# Recognition of a NusA N-terminal domain protein by a minibinder

The starting design is a 92-residue minibinder that lays its first helix across a largely helical surface of its target, a NusA N-terminal domain-containing protein from an uncultured Oscillibacter species. All structures and effects on binding described here are computed estimates, and none has been tested by experiment.

Target sequence, possibly one domain of the protein: MRGKKQKEPAGMNPAEIFAALELLEKERGIPQTFMMEKIIQAITTAYKRDHEGVENVIVDVDEEHQDLKMFVQKNVVDEEDYVDPPNEMTLEEAKAVSARYEIGDVVNIPVDKMEFGRIAAGNGKQVIIQGLREAERGMVYDEFNSKQHEILTGVVTRVDPR

Starting binder sequence: SSSEEDEERVAFRAFVMILMAIALLGPNADVTVTMRRVGDNLEVEHVLRNLLNPDAPPFRFRRSSSISDEELDRVKDEFMRGVAELREELAQ

Near the beginning of that helix, binder Glu5 and Glu8 rest against target Met114. Binder Phe12 follows, lying on target Met12, Asn13, Glu16 and Ile17, while binder Phe15, Leu19 and Ile22 continue along a nonpolar surface. At the far end, binder Ala23 meets target Leu23 and Leu24, and the chain turns into a loop beside target Arg28. The binder's second helix adds a salt bridge from Arg87 to target Glu27.

Each candidate is made from, and compared with, the best design so far, called the parent sequence.

## The first helix and the loop that follows it

The first candidate changes binder Gly26 to Ala and ranks worse than the starting design. The glycine sits in the loop and only grazes target Arg28, yet with alanine the model cannot place the binder reliably. Glycine allows backbone angles that other residues disfavor, so the turn may depend on that freedom.

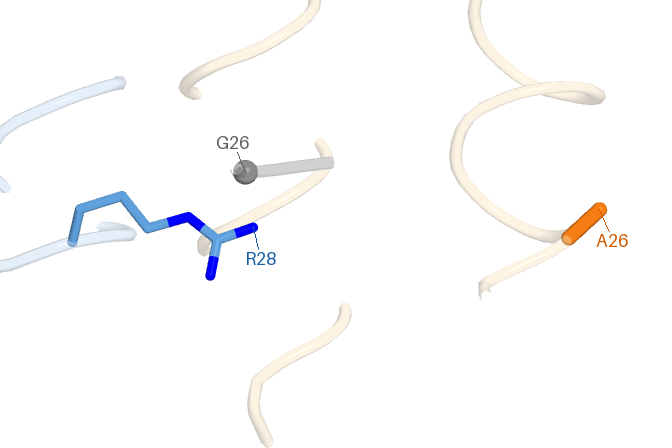
Binder Gly26 to Ala, overlaid on the parent's pose near target Arg28, with the old side chain in gray, the new one in orange and target residues in blue. Throughout, dashed lines are the polar contacts of just the one model drawn; the text goes by what most predictions agree on, which may be fewer bonds.

Changing binder Glu8 to Val and Val31 to Tyr reduces predicted binding. In the parent sequence, Glu8 leans on target Met114 and Arg118 and hydrogen-bonds to the latter's backbone, while Val31, in the first strand, has no lasting target contact. The candidate has no dependable pose. A valine side chain cannot accept that hydrogen bond, although a bulky tyrosine could also disturb the binder's fold.

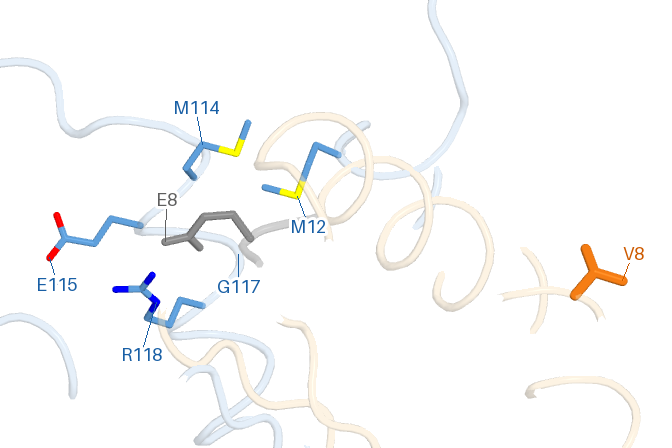
Binder Glu8 to Val, overlaid on the parent's pose, with target Met12, Met114, Glu115, Gly117 and Arg118.

A candidate combining binder Met20 to Ala, Leu24 to Asn and Val31 to Ile scores below the parent sequence. Met20 lightly touches target Ala20 and Leu23, and binder Leu24 covers target Leu23 and Glu27; after the substitutions, the binder's placement is uncertain. Loss of nonpolar cover around target Leu23 is a plausible cause, but the three changes cannot be separated.

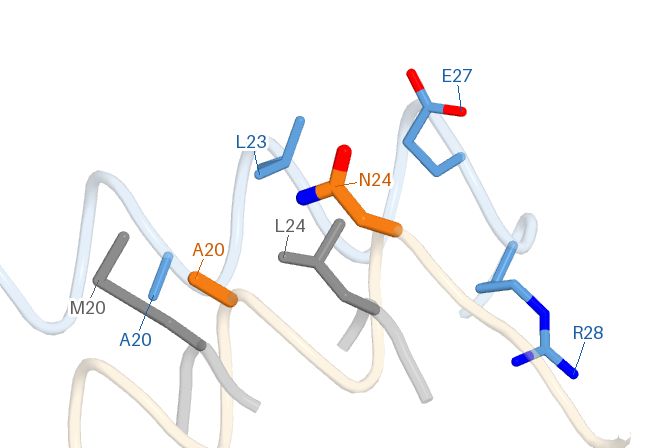
Binder Leu24 to Asn and Met20 to Ala, with target Ala20, Leu23, Glu27 and Arg28.

With binder Val16 to Ile, His46 to Leu and Phe59 to Arg, predicted binding is improved, and all three enter the parent sequence. Valine in the first helix reaches target Glu16, whereas isoleucine, one carbon larger, also reaches target Ile17 in a shifted pose. This added nonpolar packing may explain the gain. Positions 46 and 59, in the second and third strands, hold no persistent target contact before or after, but could contribute through the fold.

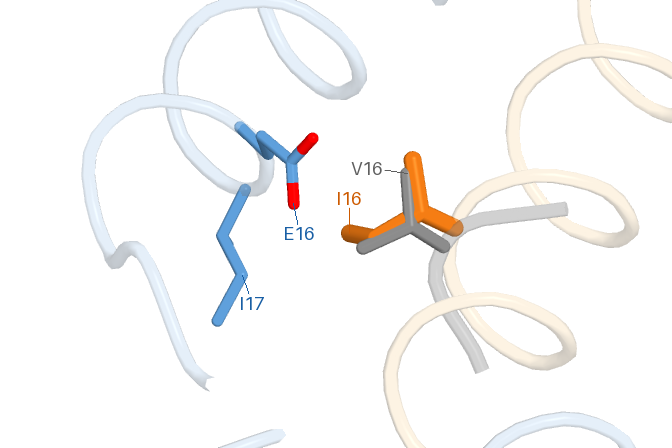
Binder Val16 to Ile beside target Glu16 and Ile17.

## The helix face along target Met12 to Leu24

Binder Phe12 to His makes the design less likely to bind, by the model. The phenyl ring spans target Met12, Asn13, Glu16, Ile17 and Gly117; histidine keeps only Met12, and the pose moves. Since this substitution stands alone, it suggests that a smaller, more polar ring is a poor match for this broad patch.

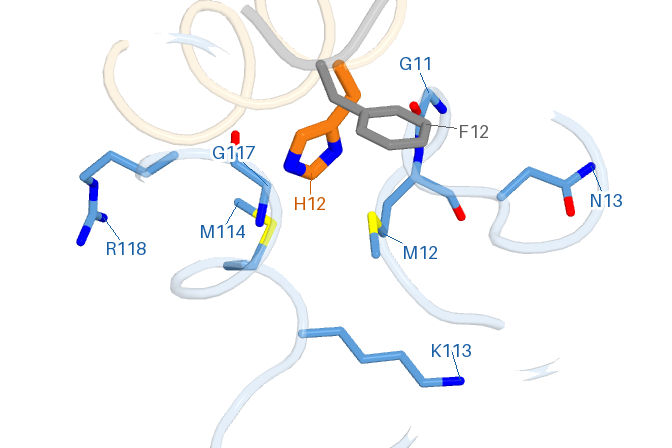
Binder Phe12 to His, with target residues including Met12, Asn13 and Gly117.

The candidate with binder Ala23 changed to Val ranks far worse. Alanine fits against target Leu23 and Leu24 while its backbone hydrogen-bonds to target Arg28, and with valine no reliable arrangement emerges. The likely reason is crowding where the two proteins approach closely, perhaps compounded by valine's weaker preference for helices.

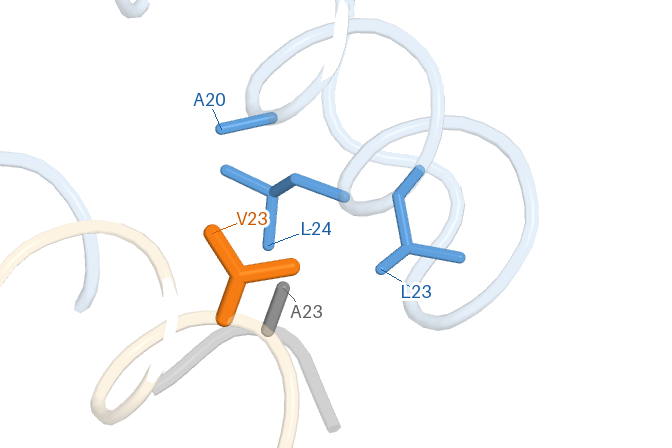
Binder Ala23 to Val, with target Ala20, Leu23 and Leu24.

Together, binder Phe12 to Ile, Pro27 to Asp and Arg63 to Phe score below the parent sequence. Isoleucine merely skims target Gly11 and Gly117, giving up the ring's broad coverage. Loop position 27 trades a faint contact with target Glu136 for one with Arg28, and strand position 63 stays out of the interface.

As the pose shifts, binder Ile22 gains a backbone hydrogen bond to target Arg28 and binder Met35 meets target Ala121. Binder Glu5, Glu8 and Phe15, however, lose their packing against target Met114, Arg118 and Ala121, respectively. The result fits a need for phenylalanine at position 12 without isolating it.

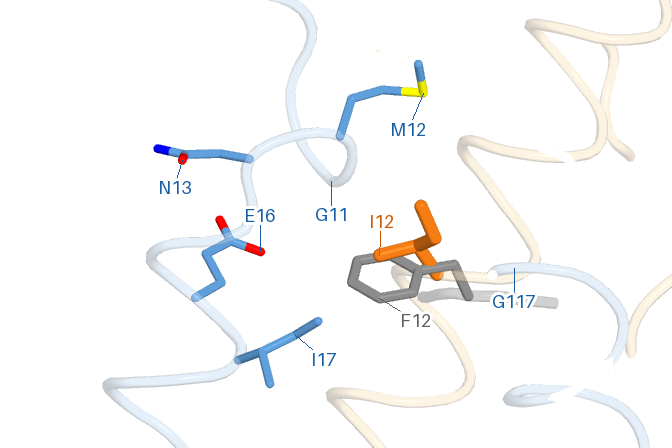
Binder Phe12 to Ile, with target Gly11, Met12, Asn13, Glu16, Ile17 and Gly117.

Binder Met20 to Arg scores above the parent sequence and is carried forward. Both side chains lie against target Leu23; the pose shifts, and binder Arg9 loses its contact with target Gly11. Arginine may pack with its aliphatic stem while leaving its charge in water, but the contacts do not clearly explain the gain.

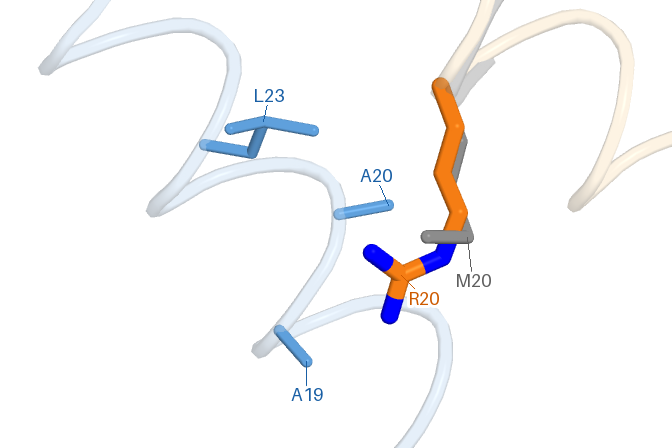
Binder Met20 to Arg, with target Ala19, Ala20 and Leu23.

When the new binder Arg20 is changed to Ala, predicted binding is reduced. Alanine scarcely reaches target Leu23, and the design loses ground even though the altered pose brings binder Phe15 onto target Ile17. Side-chain length appears to matter at position 20.

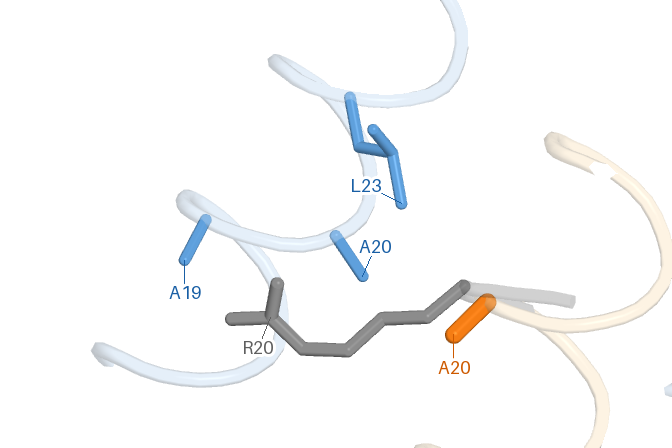
Binder Arg20 to Ala, with target Ala19, Ala20 and Leu23.

Pairing binder Phe12 to Gln with Ala23 to Pro gives a candidate that scores far below the parent sequence. Beforehand, Phe12 covers target Met12, Asn13 and Ile17, and Ala23 sits against target Leu23 and Leu24; afterward, the model finds no convincing complex. Glutamine removes the aromatic surface, and proline lacks the backbone hydrogen that a helix normally uses. Either or both could be responsible.

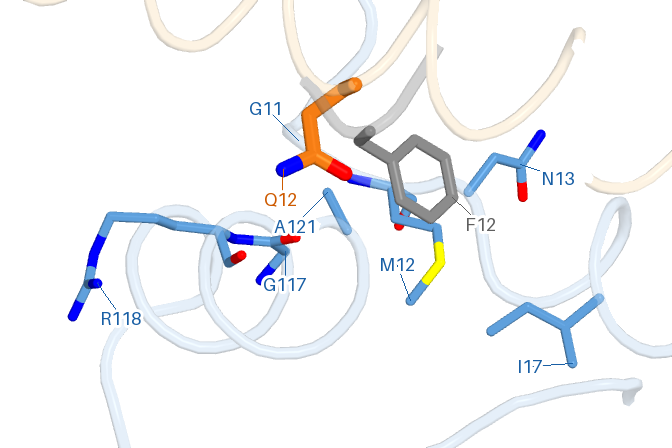
Binder Phe12 to Gln, with target residues including Met12, Asn13 and Ile17.

## The second helix and the margins of the interface

Binder Lys76 to His ranks better and joins the parent sequence. Neither residue, in the second helix, makes sustained contact with the target. The pose nevertheless shifts, so that binder Glu8 hydrogen-bonds to the backbone of target Gly117 and Arg118, and binder Ala11 rests on Arg118. These target residues lie at the start of a helix, where free backbone NH groups suit a carboxylate. The benefit seems indirect, and how histidine produces it is unclear.

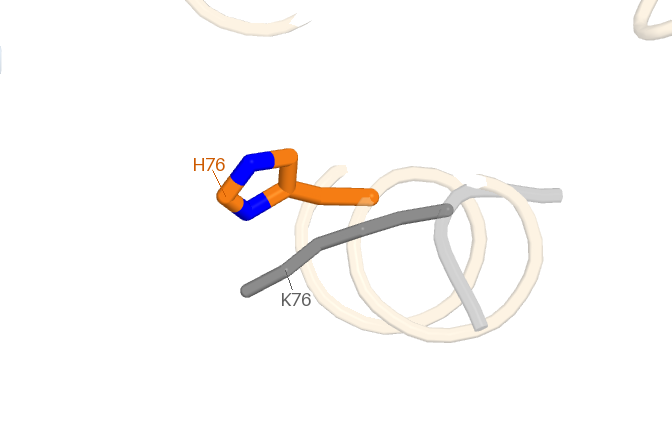
Binder Lys76 to His, with no target residue near enough to be drawn.

Replacing binder Gly26 with Gln leaves the design less likely to bind, by the model. The glancing contact with target Arg28 becomes a backbone hydrogen bond. Elsewhere, binder Glu8 exchanges its bonds to the target backbone for a salt bridge with target Arg118, and binder Ala11 leaves that residue. A local gain can thus accompany a distant loss. Both alanine and glutamine fall short at position 26, consistent with a turn that prefers glycine.

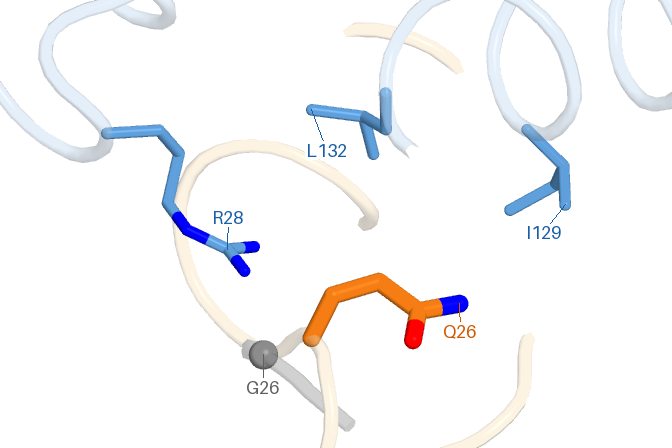
Binder Gly26 to Gln, with target Arg28, Ile129 and Leu132.

The candidate carrying binder Leu46 to Phe and His76 to Glu ranks worse. Neither position engages the target steadily in either design, but the pose moves. Again binder Glu8 swaps its backbone partners for a salt bridge to target Arg118, and binder Ala11 loses its contact. The repetition suggests that this salt bridge does not make up for the arrangement it replaces.

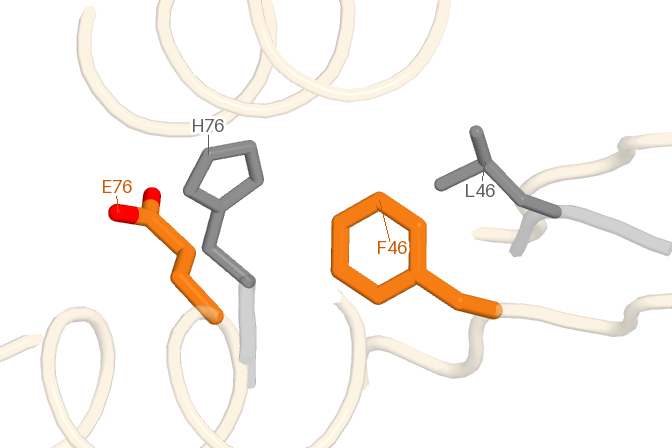
Binder His76 to Glu and Leu46 to Phe, with no target residue near enough to be drawn.

Predicted binding is reduced by binder Glu7 to Ser together with Asp69 to Gly. Position 7 loses a marginal contact with target Arg118, while position 69, in the second helix, has no regular target partner before or after. Also lost are the hydrogen bond from binder Glu8 to target Gly117 and the packing of binder Ala11 and Phe12 against target Arg118 and Glu16, respectively. Glycine may loosen the second helix, although its effect is not isolated.

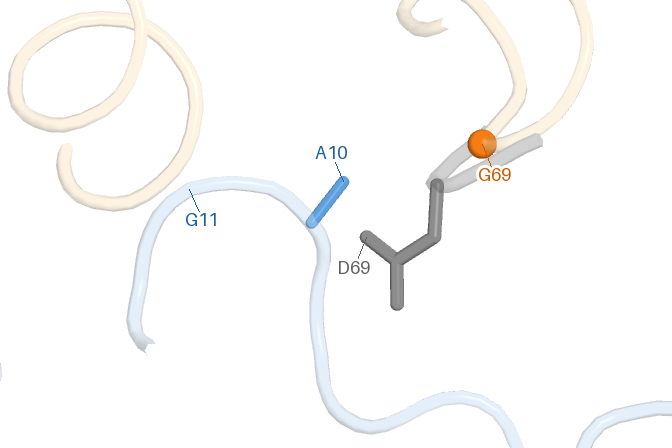
Binder Asp69 to Gly, with target Ala10 and Gly11.

## From the first helix to the surface around target Ile129

With binder Glu4 to Lys and Arg20 to Leu, the candidate scores below the parent sequence. Position 4 loses its light touch on target Met114, and leucine settles on target Ala20 in place of Leu23. In the shifted pose, binder Glu8 loses its bonds to the target backbone and binder Phe12 parts from target Glu16. A long, unbranched side chain may reach target Leu23 best, though placing lysine in the region of target Lys113 could also carry a cost.

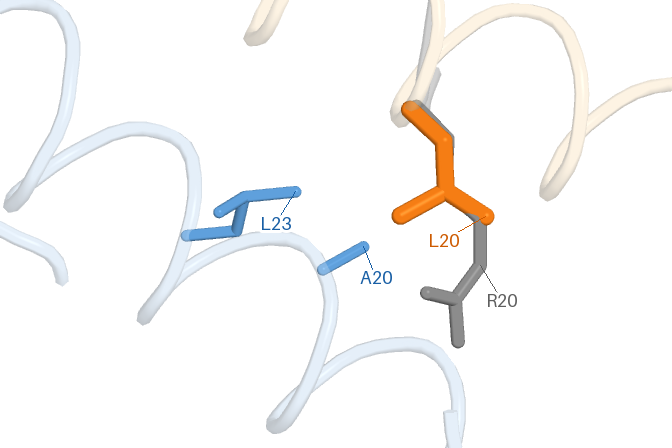
Binder Arg20 to Leu, with the parent overlaid on the new pose, beside target Ala20 and Leu23.

Binder Phe12 to Leu, Ile16 to Tyr and Ile22 to Glu together make the design far less likely to bind, by the model. In the parent sequence, Phe12 spans the target from Met12 across to Phe116, Ile16 meets target Glu16 and Ile17, and Ile22 lies on target Ile128 and Ile129. The candidate cannot be placed with confidence. Removing a ring, enlarging its neighbor and setting a charge against nonpolar residues could each contribute.

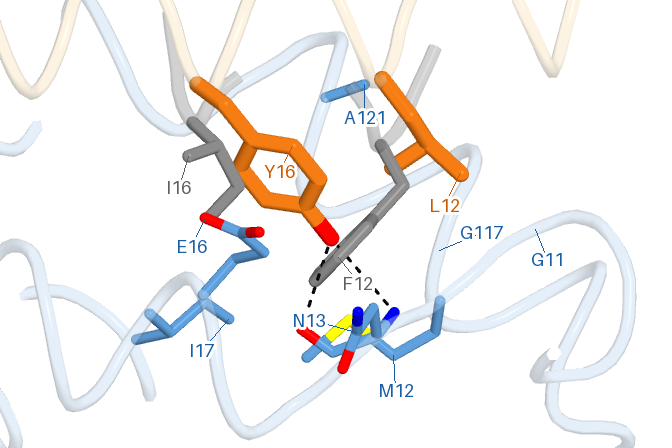
Binder Phe12 to Leu and Ile16 to Tyr, with target residues including Met12, Asn13, Glu16 and Ile17.

Changing binder Pro27 to Tyr and Ala84 to Glu improves predicted binding, and both substitutions are kept. The loop proline has no consistent target contact in the parent sequence. Tyrosine lies against target Ile129, Leu132, Arg133 and Glu136, and hydrogen-bonds to Glu136 and the backbone of Arg133. A ring tipped with a hydroxyl suits this mix of nonpolar and polar groups.

The gain comes despite binder Glu8 losing its backbone bond to target Arg118, binder Ala11 leaving that residue and binder Phe12 leaving target Gly117. Position 84, in the second helix, remains outside the interface, so tyrosine is the likelier cause, but it is not tested alone.

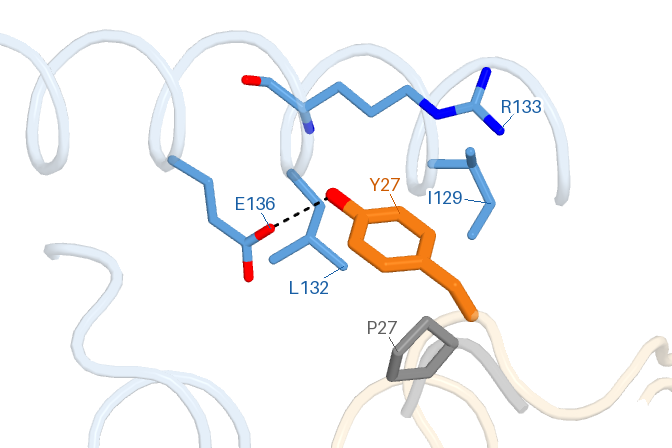
Binder Pro27 to Tyr, with target Ile129, Leu132, Arg133 and Glu136.

## The interface as a whole

This candidate is the best overall, ranking far better than the starting design, with a confidently predicted interface. It carries Val16 to Ile, Met20 to Arg, Pro27 to Tyr, His46 to Leu, Phe59 to Arg, Lys76 to His and Ala84 to Glu.

Final binder sequence: SSSEEDEERVAFRAFIMILRAIALLGYNADVTVTMRRVGDNLEVELVLRNLLNPDAPPRRFRRSSSISDEELDRVHDEFMRGVEELREELAQ

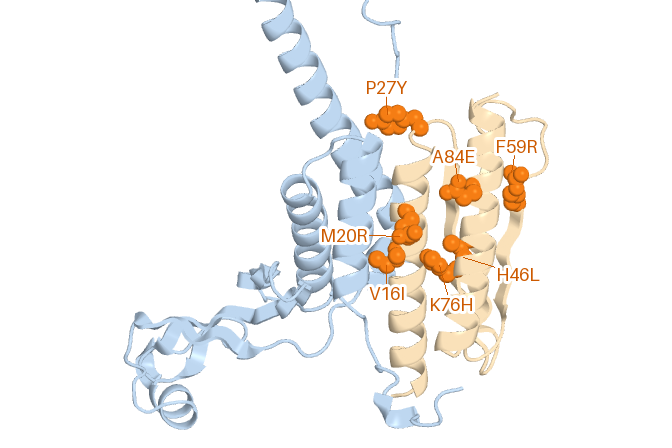
The final complex, with the target in pale blue, the binder in pale orange and side chains that differ from the start as orange spheres.

The predictions favor a binder helix with a continuous nonpolar face: Phe12 over target Met12, Ile17 and Phe116, Ile16 reaching target Ile17, and Phe15, Leu19 and Ile22 gathered around target Ile128. Beside target Leu23, they favor a long side chain at binder position 20, with arginine the best of those tried, a small alanine at 23 and a retained leucine at 24. The loop fares best with glycine at 26 and, probably, tyrosine at 27.

Polar contacts border this face in the best model. Binder Glu8 hydrogen-bonds to the backbone of target Phe116 and Gly117, while binder Glu4, Arg13, Asp30 and Arg87 pair with target Lys113, Glu16, Lys125 and Glu27, respectively. None of these is tested by a single substitution.

The predictions argue most clearly against branching at binder position 23, replacing Phe12 or Gly26, and shortening Arg20. With less certainty, because the substitutions come in groups, they also disfavor proline at 23 and polar or charged residues at 22 and 24.